Mutations in a minibinder against a RES domain-containing protein

The target, a RES domain-containing protein from Betaproteobacteria: MSCRAPAPPLDPLFDRWPAGALIHVIHDTAFAPESFNPGADSAGALRKPTRFAPIRDAKGRVVPYLYGGATLDCAIFETVFHDVPIDAPDKFVALDDFAQRGHGQLVPRRELLLVDLTSEGLHRLKVPKEELIASPARDYVDTARWAEALHRQCKDADGLVWMSRQRDRDKALLLFSDRVRGVLSGTRIGGPLARNDALRQAIVAAALRAGIDAS

The starting design, a minibinder of 91 residues: MTDAEKLKEAFKKAYDAYENGEDLLEILIDLQLAIAELPEAVQDYFFQLGLAERLNEAIFAAGSGLKNPTREEFEEMLKRMVEAIDEFEAQ

The site on the target was a patch of strands flanked by loops, and three of the binder's helices lay against it. Helix 2 ran from the target's Ala19 and Gly20 to its Val107 and Arg109. Helix 3 covered the target's Thr187 to Ile189 and reached its His103 and Leu72, while helix 4 followed the target from Trp17 to Leu22. All structures and binding effects described here were computed, and would need confirming by experiment.

Mutant 1. In silico, the N56W variant's affinity fell far below that of the starting design, which remained the running best. The binder's Asn56, on helix 4, had rested against the target's Leu22 and hydrogen-bonded to its backbone. With tryptophan there, the binder could not be placed reliably. A bond to the main chain requires a close approach, and an indole was probably too bulky to stand in for the small amide.

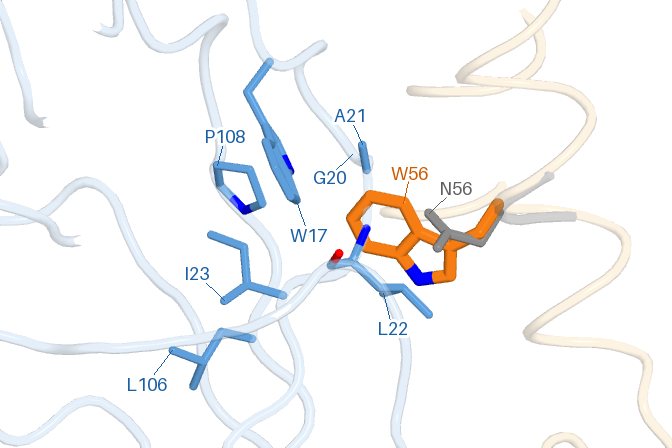
N56W laid onto the earlier design's pose, with the old side chain in gray, the new one in orange and target residues, including Ala21, Leu22 and Ile23, in blue. In every panel, a dashed line is a polar contact in that particular model; some don't hold up in repeat predictions, and the text doesn't count them.

Mutant 2. The E37D variant was a keeper, predicted to bind the target better, and became the running best. Glu37 on binder helix 2 had formed a salt bridge with the target's Arg109, and aspartate preserved it with one methylene fewer. The binder's Leu33 now also leaned on that arginine, and its Asp44 gained a hydrogen bond to the backbone of target Gly190. The shorter acid may have let the binder settle closer.

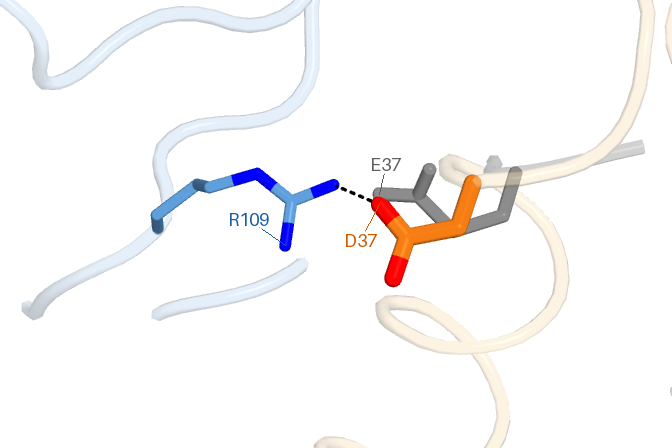
E37D beside the target's Arg109.

Mutant 3. With E40D + E53D + I59V in the binder, predicted binding went down sharply, and the set was discarded. Beforehand, binder Glu40 had lain against target Thr187 and Arg188, bonding to the latter's backbone. Binder Glu53 had hydrogen-bonded to target His24, and binder Ile59 had covered target Pro18 and Ala21. Each mutation kept the chemistry but removed a carbon, so lost reach was a plausible cause. No dependable model of the complex emerged, however, and the blame could not be divided.

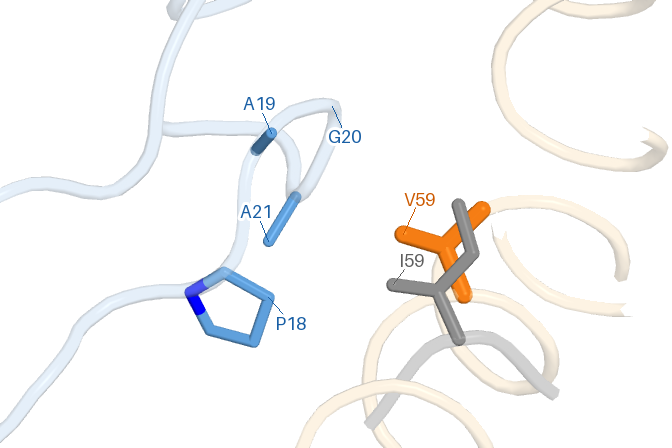
I59V with the target's Pro18 to Ala21.

Mutant 4. The computed affinity of the A52Q variant declined steeply relative to the running best, which stayed as it was. Ala52 on binder helix 4 had only grazed the target's Leu22 and Gln105. The mutant had no well-defined binding mode, and those faint earlier contacts did not explain why.

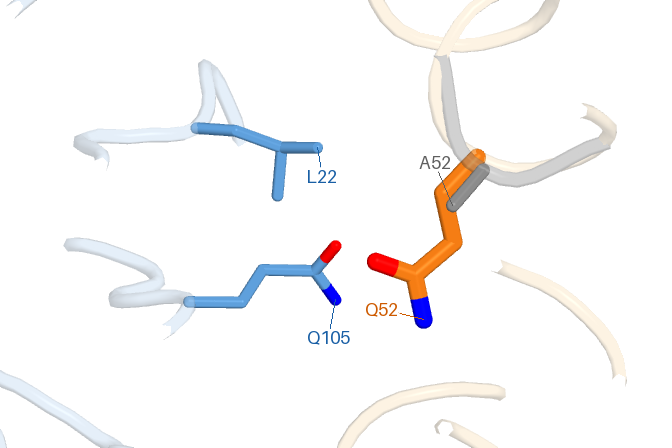
A52Q laid onto the earlier design's pose, near the target's Leu22 and Gln105.

Mutant 5. The Q43M + F47A + E53V variant was one to drop, predicted to bind far worse. The binder's Gln43 had hydrogen-bonded to target Thr187, its Phe47 had sat against target His103 and Ile189, and its Glu53 had bonded to target His24. Methionine and valine side chains cannot replace those bonds, and alanine cannot fill the space of a phenyl ring. Any of these losses could have mattered, and the modelled complex was too uncertain to say which.

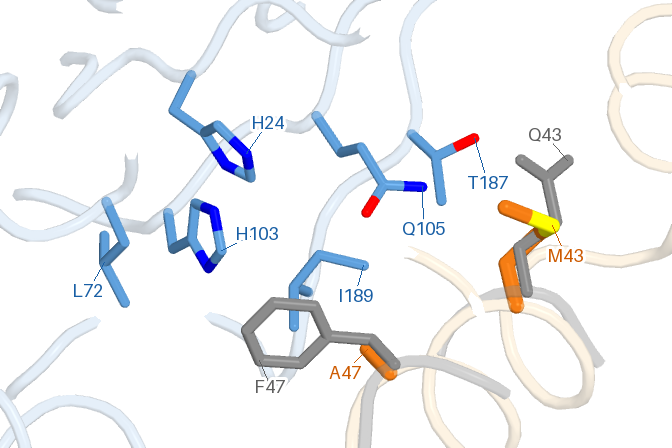
F47A and Q43M laid onto the earlier design's pose, with target residues including Leu72, His103, Thr187 and Ile189.

Mutant 6. Making L33S + E40L + F60Y sent predicted binding far down, so the running best was unchanged. The binder gave up the leucine that touched target Arg109 and the glutamate that bonded to the backbone of target Arg188. It also acquired a hydroxyl on the ring that had faced target Trp17, Pro18 and Ala21. With simultaneous changes and no trustworthy structure, none could be singled out.

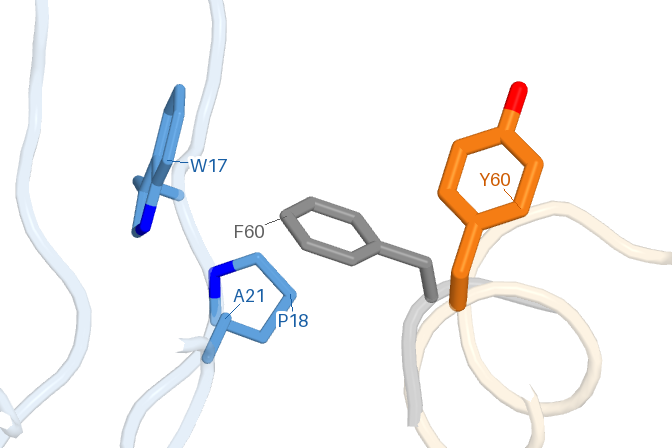
F60Y laid onto the earlier design's pose, beside the target's Trp17, Pro18 and Ala21.

Mutant 7. In silico, the D44T variant's affinity improved over the running best, and the mutation was carried forward with E37D. Asp44 on binder helix 3 had touched the target's Ile189 and bonded to the backbone of its Gly190. Threonine kept the first contact and lost the second, so the contacts alone did not account for the gain. Perhaps a neutral, partly nonpolar side chain cost less to bury beside isoleucine than a carboxylate did.

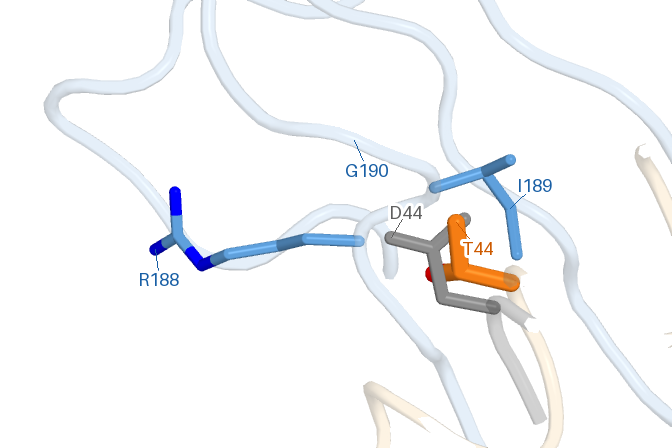
D44T with the target's Arg188, Ile189 and Gly190.

Mutant 8. The A52Q + F60M + M81L variant was kept as the new running best, with better predicted binding. Binder Gln52 now hydrogen-bonded to target Gln105. Binder Met60 touched only target Pro18, where phenylalanine had also reached Trp17 and Ala21, and position 81 on binder helix 5 made no lasting target contact before or after. Elsewhere, the binder's Ile59 picked up target Gly20, while its Gln32, Thr44 and Phe47 drew away from target Leu22, Ile189 and Leu72, respectively. The new bond was a tempting explanation, but A52Q alone had fared badly in mutant 4. Its effect apparently depended on the accompanying mutations or on D44T, so the credit belonged to the combination.

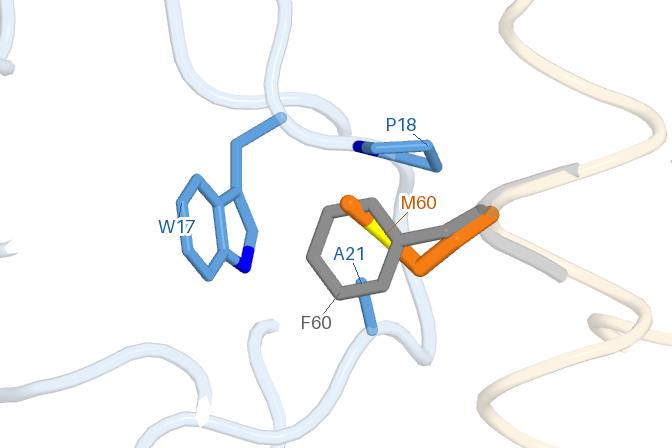
F60M beside the target's Trp17, Pro18 and Ala21.

Mutant 9. With E40P in the binder, predicted binding stayed about level, and the mutation was not adopted. Proline still touched the target's Thr187 but lost both the packing and the backbone bond that glutamate had made with its Arg188. Meanwhile the binder's Gln32, Thr44 and Phe47 recovered the contacts lost in mutant 8. Those may have compensated, and proline is often tolerated near the start of a helix.

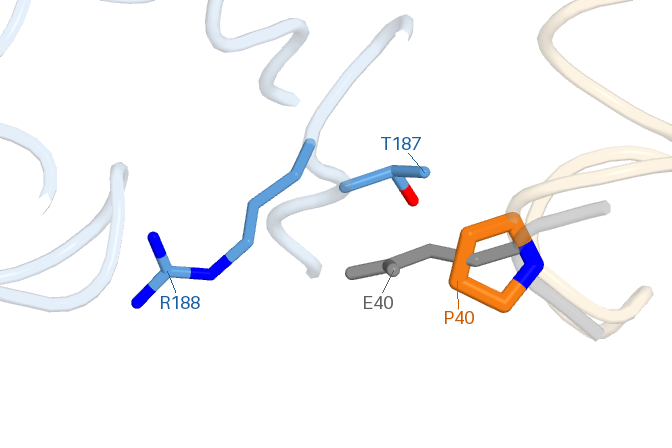
E40P with the target's Thr187 and Arg188.

Mutant 10. The modelled affinity of the I59V variant declined relative to the running best, so isoleucine stayed. Valine touched the target's Pro18 and Ala21, where isoleucine had touched Pro18 and Gly20. The binder's Gln32 also lost its bond to the backbone of target Gly20, though it regained target Leu22. Removing a single carbon seemed to have altered how the binder sat on this loop, which may also have contributed in mutant 3.

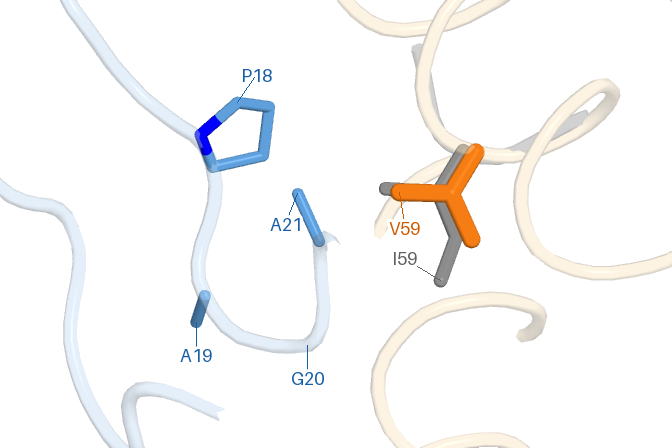
I59V alongside the target's Pro18, Ala19, Gly20 and Ala21.

Mutant 11. The Q43S variant brought no clear gain or loss in predicted binding and was set aside. Serine remained against the target's Thr187 without glutamine's hydrogen bond. The binder also lost the salt bridge from Asp37, along with Glu40's contact with target Thr187 and its bond to target Arg188. In exchange, binder Ile29 met target Gly20, and binder Gln32 and Leu33 met target Val107. Extra packing along helix 2 probably offset the polar losses.

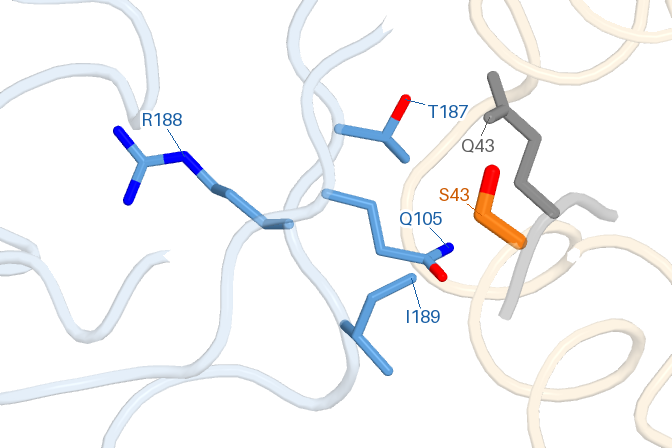
Q43S among the target's Gln105, Thr187, Arg188 and Ile189.

Mutant 12. Making Q32S left predicted binding roughly where it was, and the running best stood. Like glutamine, serine lay against the target's Gly20 and bonded to its backbone. Binder Thr44 regained target Ile189, while binder Ile59 slipped off target Gly20. At binder position 32, the hydrogen bond appeared to matter more than the length of the side chain.

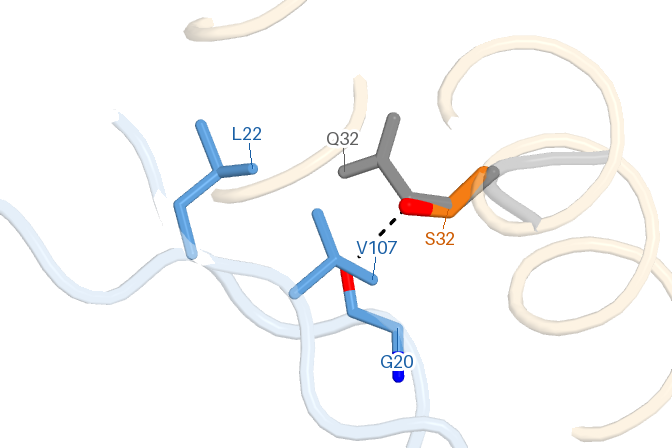
Q32S with the target's Gly20, Leu22 and Val107.

Mutant 13. In silico, the L33W variant's affinity fell below that of the running best, and leucine was retained. Leucine had touched just the target's Arg109, whereas tryptophan also spread onto its Val107 and Ser185, and the binder's Gln32, Thr44 and Phe47 regained their earlier contacts. However, binder Ala36 lost target Val107, and the salt bridge from binder Asp37 broke. The ring may have crowded its neighbours on helix 2 away from the target. Since mutant 11 had lost the same bridge at no net cost, that alone was unlikely to be the explanation.

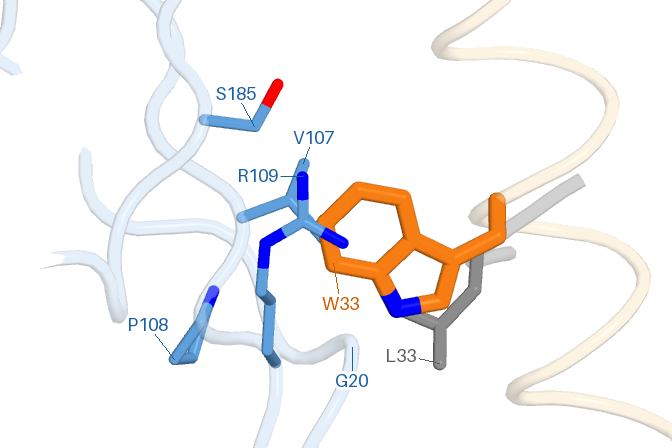
L33W with target residues including Val107, Arg109 and Ser185.

Mutant 14. The I59L variant was predicted to bind about as well as the running best and was not taken forward. Leucine kept isoleucine's contacts with the target's Pro18 and Gly20 and added its Ala21, while binder Gln32 regained target Leu22. Set beside the valine result, this suggested that size counted for more here than the position of the branch.

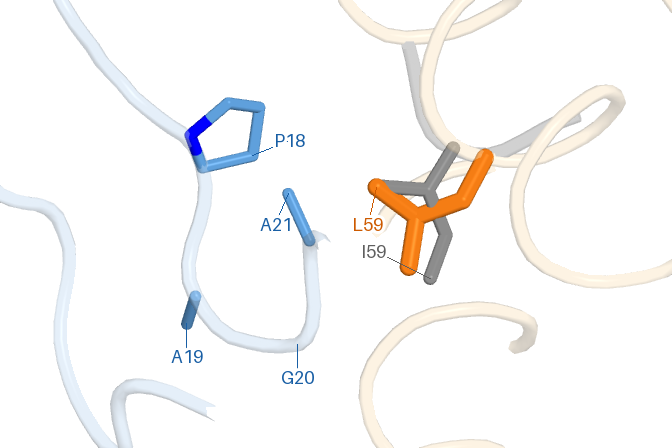
I59L beside the target's Pro18 to Ala21.

Mutant 15. With Q52W in the binder, predicted binding dropped a long way, and glutamine stayed. Tryptophan lay against the target's Leu22 and Gln105 but gave up the hydrogen bond to the latter, and binder Ile59 lost touch with target Gly20. In this background, a bulky ring seemed a poor substitute for a flexible polar partner.

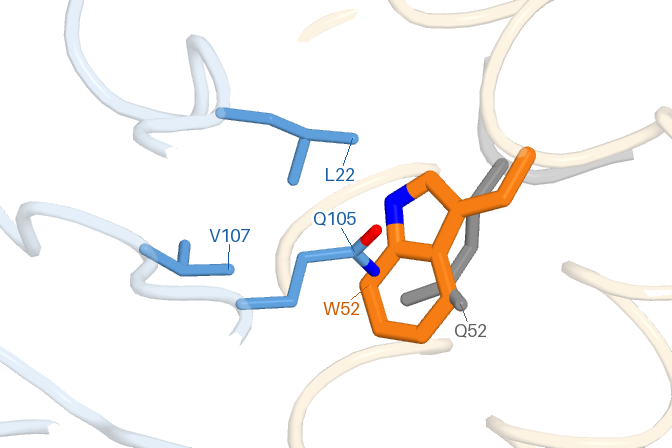
Q52W with the target's Leu22, Gln105 and Val107.

The best design overall was mutant 8, which carried E37D + D44T + A52Q + F60M + M81L. It was predicted to bind far better than the start, and its interface was modelled with confidence.

Its sequence: MTDAEKLKEAFKKAYDAYENGEDLLEILIDLQLAIADLPEAVQTYFFQLGLQERLNEAIMAAGSGLKNPTREEFEEMLKRLVEAIDEFEAQ

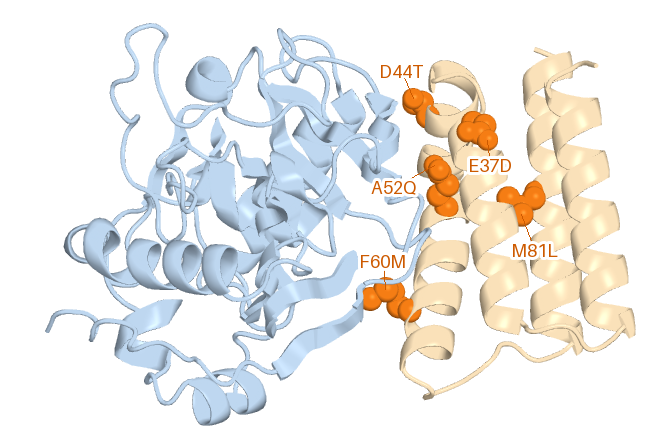
The whole final complex, with the target in pale blue, the binder in pale orange and the side chains that differ from the start as orange spheres.

Along the target loop from Pro18 to Leu22, the predictions favored polar binder side chains able to bond to the backbone: asparagine at 56, and glutamine or serine at 32. Beside these they favored isoleucine or leucine over valine at binder position 59. Glutamine at 52, facing target Gln105, was favored only in the design that also had Thr44, Met60 and Leu81.

Across the rest of the site, the predictions favored a short acid at binder position 37 opposite target Arg109, and threonine over aspartate at 44. The best design also kept Leu33 and Ala36 against target Arg109 and Val107, and Phe47 against target His103 and Ile189, although the need for that phenylalanine was never tested alone. Binder positions 40 and 43 were more forgiving, accepting proline and serine respectively. The changes to avoid were tryptophan at binder positions 33, 52 or 56, even where it added contacts, and combinations that shortened or removed several polar and packing groups at once.